# Fitting a minibinder to a surface of mixed chemistry

One binder has to solve two chemical problems at this site. A hydrophobic helix and a nearby phenylalanine-bearing loop offer nonpolar surfaces to cover, while the adjoining strands carry acidic side chains, mixed with a few basic ones, that need polar partners. The target is the putative beta-lactamase-inhibitor-like PepSY-like domain-containing protein from Flavobacterium.

Target sequence: MKTNFNLFTCLIAGLTFSLSANAQKTVITKTALPLKAQTFLKTHFTGQEPTYILEDKETFSKDYKVQFANNIEVEFDAKGNWEEVDGNHAEIPISIIPKNIVSYVKSNFANTIITKIDKGTWGYEVNLSNGLELEFNSKGNFIRIDK

Starting binder, 65 residues: SKRKRAMKAILRARLEEVIYLFEKGEFKEQYKVMKILAKDAENFNPDSEFYKYLKLATKVLKEML

Co-folded model of the target and the binder:
């Protein structure tokens, strides 16, 4: 029996196990967040304390969700990079949003507010109070209306 | 996030395909799907424990073929 075959079967068993239906959600303290996430909260949510913080560990990712009393929710990846700020129909802090995205929305969608932003390597998706979803590239340049 | 959920669904479907091919003994086809899955997992989250584990498993399978 080859050592590589035994290692391979163990690795496949591990991959099979990773399909477990049980995601692990744990309430954590603010100091348990990655430092980058702590800095982000201090910068953009100054003087606001989270009502709770979840560590959400699942098969493909580990994420952090921060809930505030005003129903704003912030998601971070495992390194503390922000991925989503959801205002739940309220305006999110403008300081989080790239300035050219803010300018584009004000110029083209007057009388709206930005209620949610998602960020990834692909760029940004922004939700407006009028129900529209806008996509921007990673440089903050407008691409399309998704809905 | 809708995009994040969609990507996770794709990763899960690919992983299930890998496990199916392993169970059938279709190791050459399994390797092809594992390469695709590894690339998608890298693009989704290159620092995840899942991606690092999958990358190792893909390398071991290549050496066995």
């Amino acid at each position: 029996m080859k050592t590589n075959f035994n290692l391979f079967t163990c690795l496949i068993a591990g991959l099979t196990f990773s399909l477990s239906a049980n995601a692990q959600k744990t309430v954590i303290t603010k100091t348990a967040l990655p430092l980058k996430a702590q800095t982000f909260l201090k910068t953009h949510f100054t003087g606001q304390e989270p009502t709770y913080i979840l560590e959400d560990k699942e098969t493909f990712s580990k994420d952090y969700k921060v809930q505030f009393a005003n129903n704003i929710e912030v998601e971070f990846d495992a390194k503390g990079n922000w991925e989503e700020v959801d205002g739940n129909h309220a305006e999110i802090p403008i300081s989080i949003i790239p300035k050219n995205i803010v300018s584009y929305v004000k110029s083209n969608f007057a009388n709206t507010i930005i209620t949610k932003i998602d960020k990834g390597t692909w760029g940004y998706e922004v939700n407006l109070s009028n129900g529209l979803e806008l996509e921007f590239n990673s440089k903050g340049n407008f691409i399309r209306i998704d809905k | 996030s809708k995009r994040k959920r969609a990507m996770k669904a794709i990763l899960r479907a690919r992983l299930e395909e890998v496990i199916y091919l392993f169970e059938k003994g279709e190791f050459k086809e399994q390797y092809k799907v594992m390469k695709i899955l590894a690339k998608d997992a890298e693009n989704f989250n290159p620092d995840s424990e899942f991606y690092k584990y999958l990358k190792l498993a893909t390398k071991v399978l290549k050496e066995m073929l």

Every structure and binding outcome here comes from prediction, and nothing has been measured.

The binder has three helices. Its basic N-terminal end meets the target's strands, while later parts of helix 1, together with helices 2 and 3, meet the target's hydrophobic helix and Phe60 loop. Mutations always refer to the binder. Each is made on the working design, the best one so far.

## Design 1: Lys4Arg

In the Lys4Arg variant, predicted binding is about as strong as in the working design. Arginine keeps the helix 1 lysine's salt bridges to target Asp63 and Glu83 and adds packing against Glu83, while binder Ser1 gains a backbone hydrogen bond to target Glu75. Either cation seems to suit this acidic patch. The starting binder remains the working design.

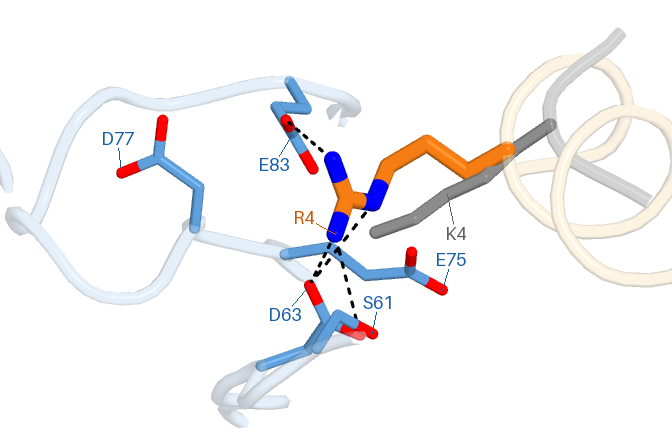
Lys4Arg near target Asp63 and Glu83, with the old side chain in gray, the new one in orange and target residues in blue. These views use one predicted model apiece and draw its polar contacts as dashes; the text follows the consensus of the predictions, so the two can differ.

## Design 2: Arg3Lys + Ile19Leu

This variant should bind about as well as the working design. Lys3, like the arginine, lies against target Trp122 and pairs with Glu135. Farther along helix 1, the new leucine keeps isoleucine's contact with target Thr16 and also reaches target Leu15 and Leu19. Both swaps preserve the local chemistry, and neither is kept.

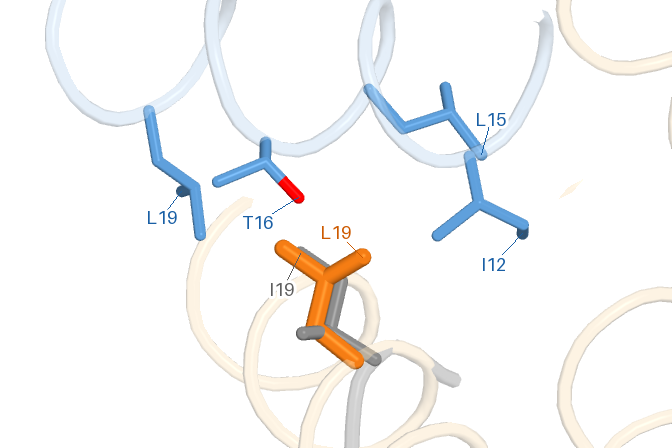
Ile19Leu beside target Leu15, Thr16 and Leu19.

## Design 3: Met64Gln

Met64Gln moves predicted binding essentially nowhere. At the end of helix 3, methionine packs against target Asn4, Phe5 and Phe8. Glutamine gives up the aromatic rings, instead touching Thr3 and Asn4 and hydrogen bonding to the Thr3 backbone. The polar bond may offset the lost packing. Methionine stays.

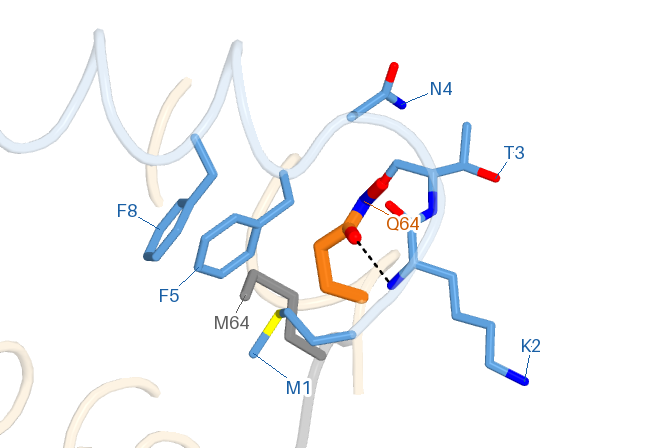
Met64Gln near target Thr3, Asn4, Phe5 and Phe8.

## Design 4: Val60Leu

The prediction for Val60Leu is a gain in binding. Valine in helix 3 touches target Leu7, Phe8 and Leu11. Leucine keeps Leu7 and Phe8 but trades Leu11 for Asn4, and binder Tyr53 loses its packing on target Gly14 and Leu15. The benefit may come from leucine's longer reach or its greater preference for helices, since the contacts alone show no clear advantage. This becomes the working design.

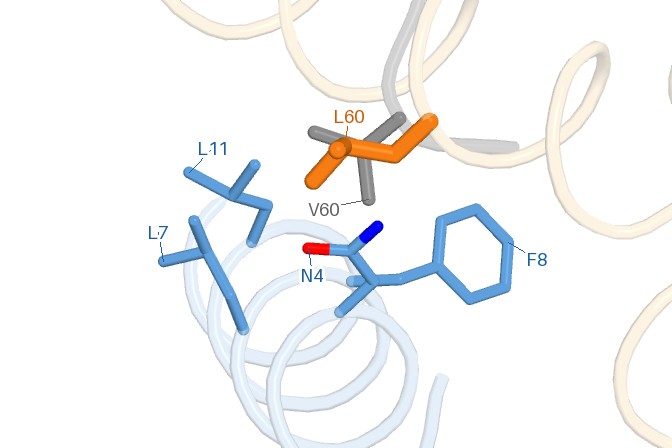
Val60Leu facing target Asn4, Leu7, Phe8 and Leu11.

## Design 5: Lys4Pro + Glu63His

These mutations are expected to make a far poorer binder than the working design. The complex has no reliable predicted arrangement, so new contacts cannot be read. Proline removes the charge that pairs with target Asp63 and Glu83 and may distort helix 1, whereas binder Glu63 only grazes target Asn4. Proline is the likelier cause, though it is not tested alone. Both are dropped.

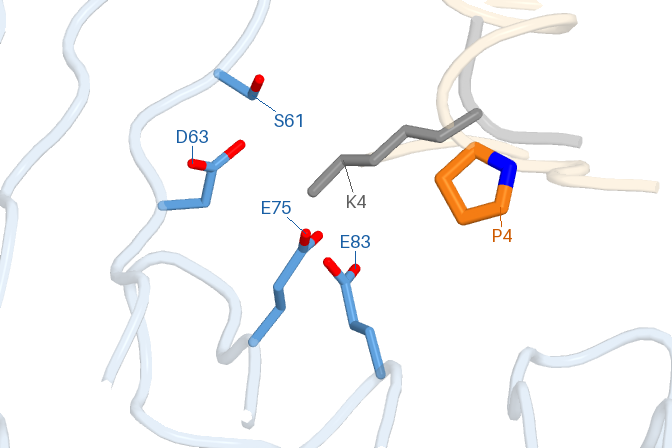
Lys4Pro with target Asp63, Glu75 and Glu83.

## Design 6: Met64Gln

With Leu60 now in the binder, the Met64Gln variant has weaker predicted binding than the working design. Glutamine touches target Asn4 and Phe8 but loses Phe5, and the hydrogen bond to Thr3 seen in Design 3 is absent. Lost packing may therefore go uncompensated. The mutation is discarded, and it shows that one substitution can fare differently after a nearby change.

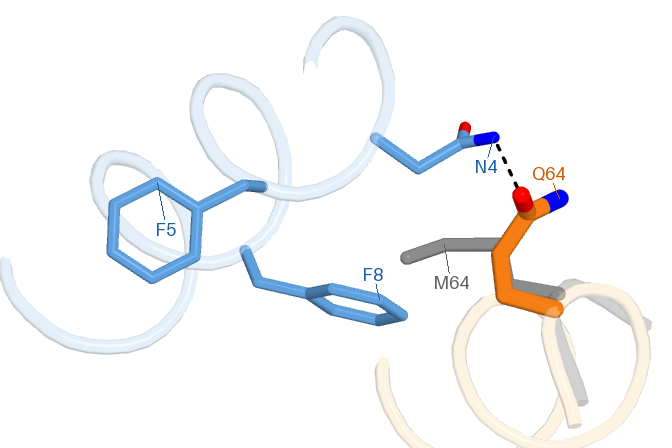
Met64Gln beside target Asn4, Phe5 and Phe8.

## Design 7: Leu61Ile

The Leu61Ile variant should bind less tightly than the working design. Both side chains pack on target Phe8, so the contacts do not explain the loss. Isoleucine branches close to the backbone and may fit less comfortably in helix 3. Leucine stays.

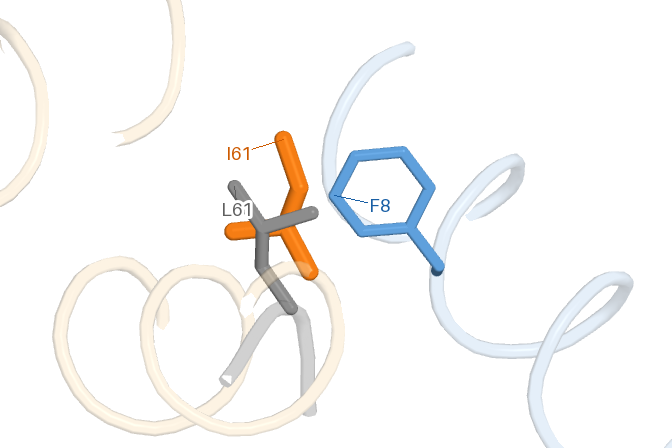
Leu61Ile against target Phe8.

## Design 8: Phe50Met

Phe50Met pushes predicted binding downward. Methionine, early in helix 3, touches the same target residues as the ring: Leu15, Thr59 and Phe60. The surroundings shift, however, as binder Lys8 and Arg12 leave target Phe60 and binder Leu15 and Ala41 meet it. A long, flexible chain may settle poorly here, but the contacts give no clear cause. The mutation is not kept.

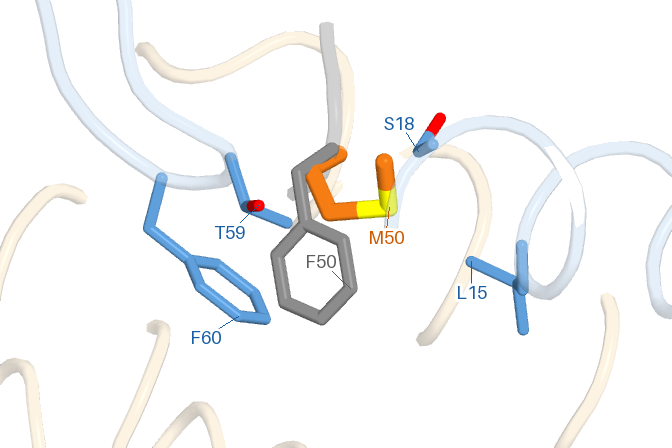
Phe50Met among target Leu15, Thr59 and Phe60.

## Design 9: Ser1Arg + Phe22Val

The forecast for this pair is a large loss of binding, and the model cannot place the binder with confidence. In the working design, Ser1 brushes target Glu75, Glu84 and Asp118, and Phe22 in helix 1 rests on target Phe8 and Ile12. Arginine might crowd the terminus despite its complementary charge, or valine might disturb the helix. Their effects cannot be separated, and both are dropped.

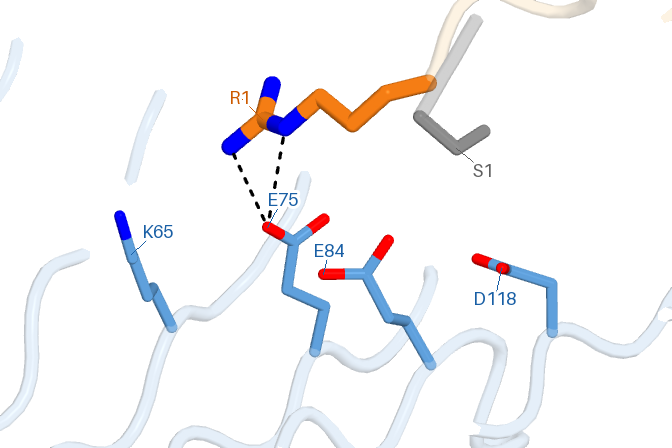
Ser1Arg near target Glu75, Glu84 and Asp118.

## Design 10: Leu11Phe + Asp40Glu

Together these presumably make the binder inferior to the working design in predicted affinity. Phe11 in helix 1 contacts target Phe60, as leucine does, while position 40 in helix 2 has no lasting target contact with either acid. Some packing appears elsewhere, but binder Asn45 loses its hydrogen bond to the target Phe60 backbone and binder Arg12 leaves target Leu19. The larger ring may displace its neighbors, although Glu40 could contribute. Neither is kept.

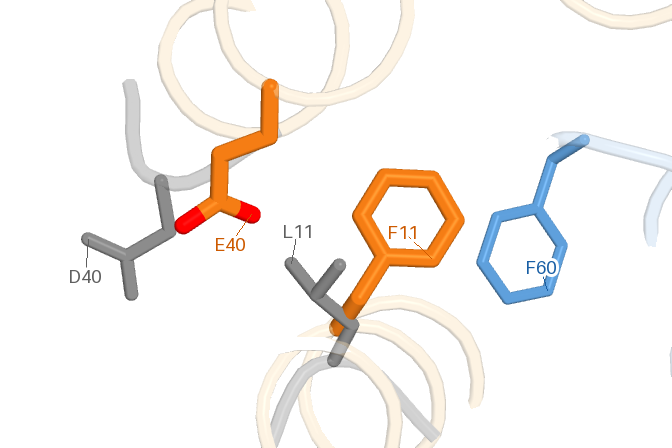
Leu11Phe + Asp40Glu, shown with target Phe60.

## Design 11: Phe22Asp

In the Phe22Asp variant, computed binding roughly matches that of the working design. Aspartate still touches target Ile12 but loses Phe8, and binder Leu15 parts from target Leu15. Tolerance of a small, charged residue suggests that this position is peripheral, and that losing the ring is unlikely by itself to explain Design 9. With nothing gained, phenylalanine stays.

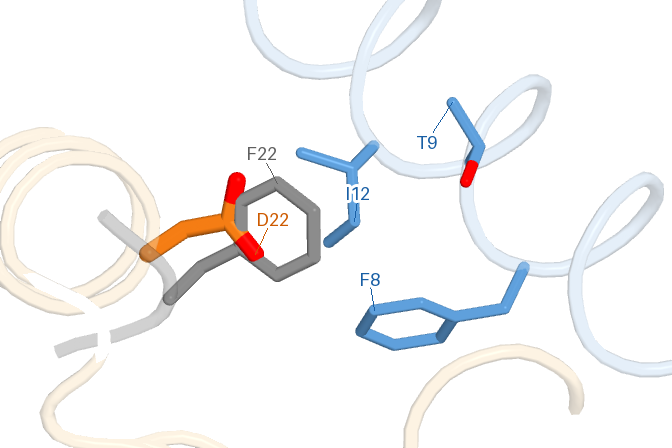
Phe22Asp near target Phe8 and Ile12.

## Design 12: Met64Lys

The Met64Lys variant should hold the target less tightly than the working design. Lysine still reaches target Phe5 and Phe8 but loses Asn4, and the contact with target Leu15 passes from binder Phe50 to Leu54. As with glutamine in Design 6, a polar tip seems a poorer match for this aromatic patch once Leu60 is present. Methionine stays.

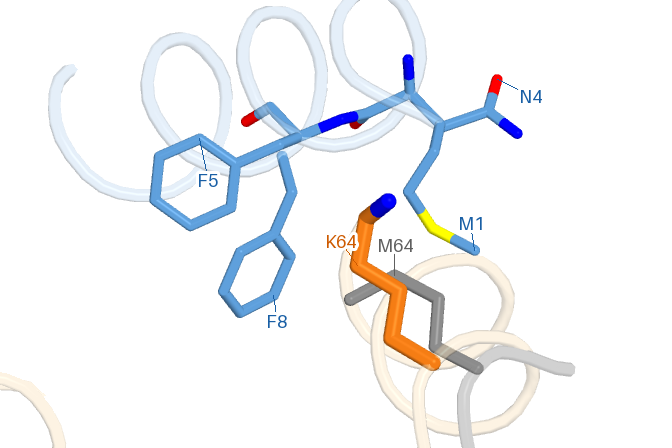
Met64Lys beside target Asn4, Phe5 and Phe8.

## Design 13: Lys4Asn + Phe44Gly

This pair drives predicted binding sharply downward and leaves no trustworthy model of the complex. Asparagine cannot form lysine's salt bridges to target Asp63 and Glu83. Glycine removes a ring that covers target Phe60 and Ser61, and may also loosen helix 2. Either change could be responsible, and neither is kept.

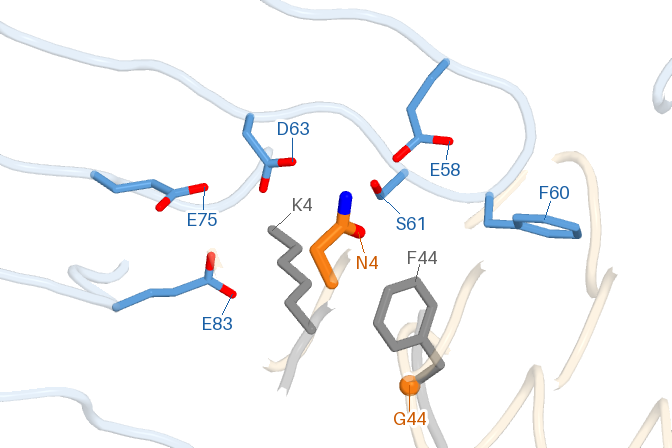
Lys4Asn + Phe44Gly laid onto the working design's pose, near target Phe60, Ser61, Asp63 and Glu83.

## Design 14: Lys4Arg + Phe50Ala

The prediction for this pair is a large gain in binding. Arg4 keeps the salt bridges to target Asp63 and Glu83 and packs against both. Ala50 still touches target Thr59 and Phe60 but no longer Leu15. Binder Lys8 and Arg12 leave target Phe60, while binder Ser1 and Arg5 engage target Glu75, although Arg5 also approaches the like charge of target Lys116.

A small residue at position 50 may let the binder settle differently, as the long methionine of Design 8 perhaps cannot. Yet alanine is never tested alone, and Lys4Arg was neutral on an earlier background, so the credit belongs to the pair. Both enter the working design.

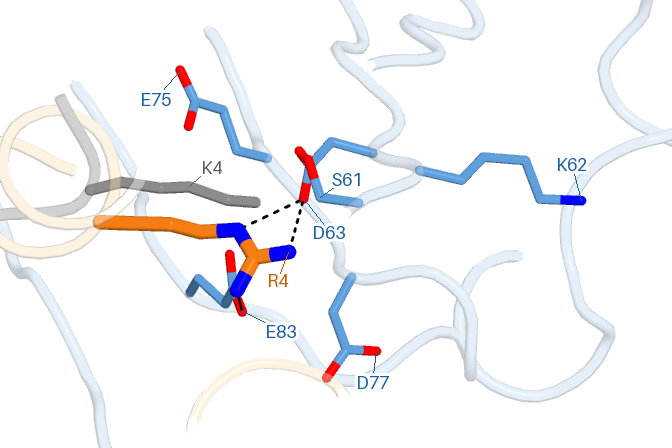
Lys4Arg beside target Asp63, Glu75 and Glu83.

## Design 15: Leu54Lys

Leu54Lys is expected to leave the binder far inferior to the working design, and no dependable binding arrangement emerges. Leucine in helix 3 packs against target Leu15 and Phe60. Lysine would bring a charge between these nonpolar groups, probably at a high cost in lost hydration. Leucine stays.

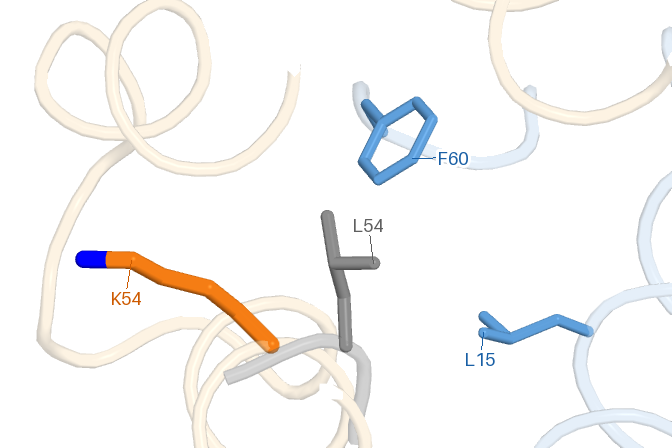
Leu54Lys laid onto the working design's pose, with target Leu15 and Phe60.

## Design 16: Ser1Asn

In the Ser1Asn variant, predicted binding is stronger than in the working design. Serine uses its backbone to hydrogen bond with target Glu75 and Glu84. Asparagine keeps the Glu84 bond, gives up Glu75, bonds to the backbones of target Glu83 and Lys119, and packs on Asp118. Its amide can both donate and accept hydrogen bonds, which plausibly anchors the terminus even though binder Arg3 now sits near positively charged target Arg144. Asn1 joins the working design.

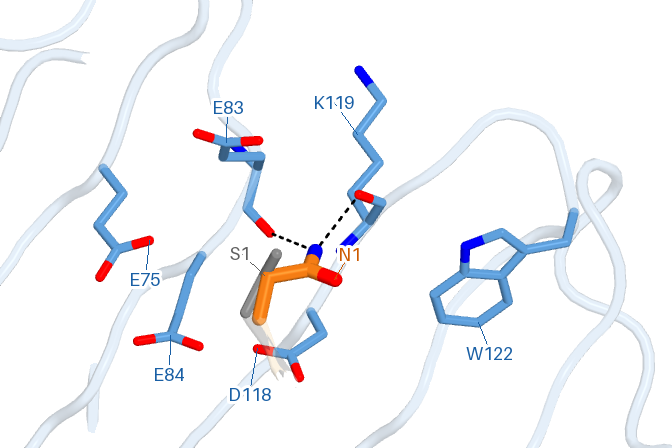
Ser1Asn among target Glu83, Glu84, Asp118 and Lys119.

## Design 17: Asn45Tyr

The Asn45Tyr variant should bind far less tightly than the working design. Asparagine, in the loop after helix 2, hydrogen bonds to the backbone of target Phe60, and tyrosine replaces that bond with packing on Phe60 and Ser61. Farther away, binder Asn1 exchanges its bond to target Lys119 for one to Asp118, and binder Lys2 loses its salt bridge to target Glu125. Added bulk apparently cannot replace a well-placed polar bond. Asparagine stays.

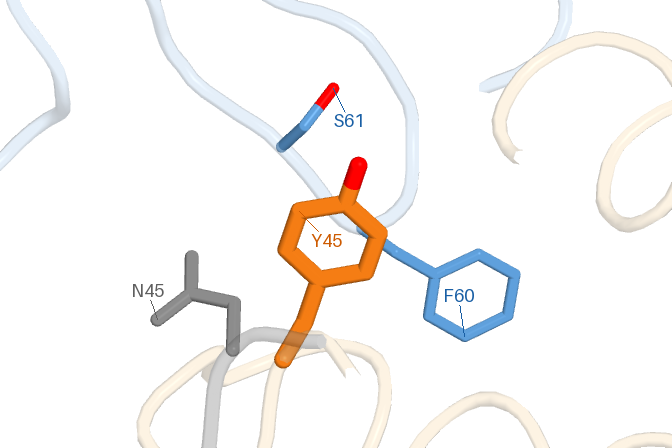
Asn45Tyr beside target Phe60 and Ser61.

## Design 18: Leu11Trp

Leu11Trp pushes predicted binding steeply downward, leaving the binder's position uncertain. Leucine rests against target Phe60, and the much larger indole probably cannot fit in its place. This agrees with the loss in Design 10, though phenylalanine there came with another mutation. Leucine stays.

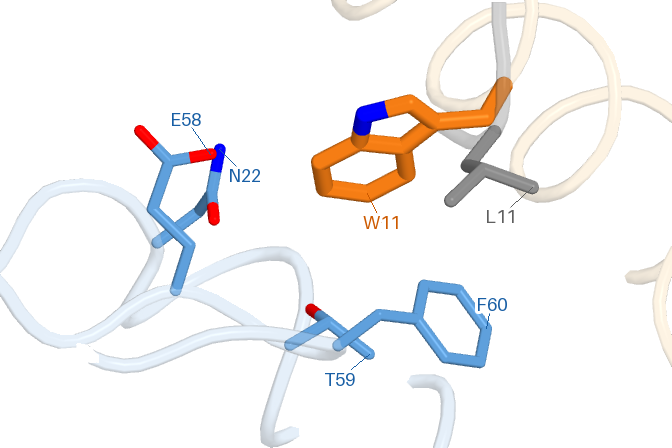
Leu11Trp laid onto the working design's pose, near target Glu58, Thr59 and Phe60.

## Design 19: Asn1His + Arg5Lys

The forecast for this pair is a large loss of binding. His1 makes hydrogen bonds to target Glu75 and Asp118 but lacks asparagine's bonds to Glu83, Glu84 and Lys119. Arg5, which by now pairs with target Glu84 and lies near Lys116, gives way to a lysine with no persistent contact. Both changes remove polar links to Glu84, so either may matter. Neither is kept.

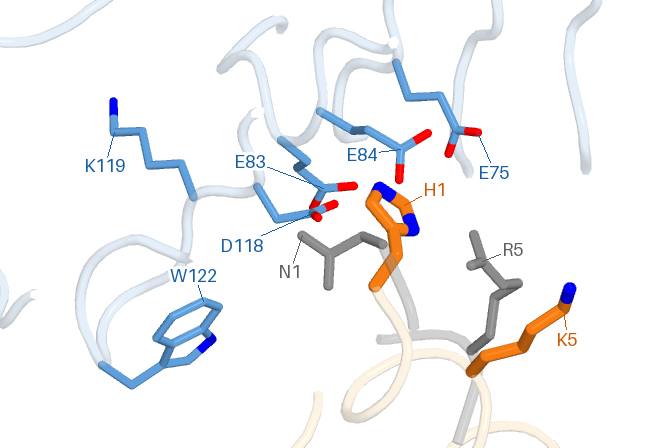
Asn1His + Arg5Lys near target Glu75, Glu84, Asp118 and Lys119.

## What the predictions favor at this site

The best binder is Design 16, which carries Ser1Asn + Lys4Arg + Phe50Ala + Val60Leu. Its interface is modelled with confidence, and it is predicted to bind far better than the starting binder.

Final sequence: NKRRRAMKAILRARLEEVIYLFEKGEFKEQYKVMKILAKDAENFNPDSEAYKYLKLATKLLKEML

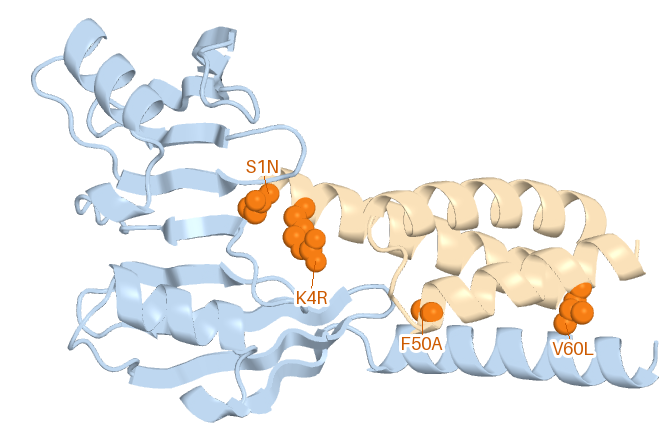
The final complex, with the target in pale blue, the binder in pale orange and side chains that differ from the start as orange spheres.

On the target's acidic strands, the predictions favor a compact amide at binder position 1 followed by basic residues at positions 2 to 5. Arg4 pairs with target Asp63 and Glu83, and Arg5 with Glu84. Both designs that remove the charge at position 4 fare much worse, although each carries a second mutation.

Around target Phe60, they favor leucines at binder positions 11 and 54, Asn45 to bond with the backbone, and a small Ala50 in combination with Arg4. Binder Phe44 also covers this loop, but its contribution is not isolated. Along the target's hydrophobic helix, they favor binder Leu60, Leu61 and Met64, which gather around target Phe8, while binder position 22 tolerates aspartate.

The changes to avoid are a bulky ring at binder position 11 or 45, a charge at 54, isoleucine at 61, and a polar residue at 64 alongside Leu60. Throughout, the predictions reward side chains that fit their surroundings more consistently than those that simply add contact.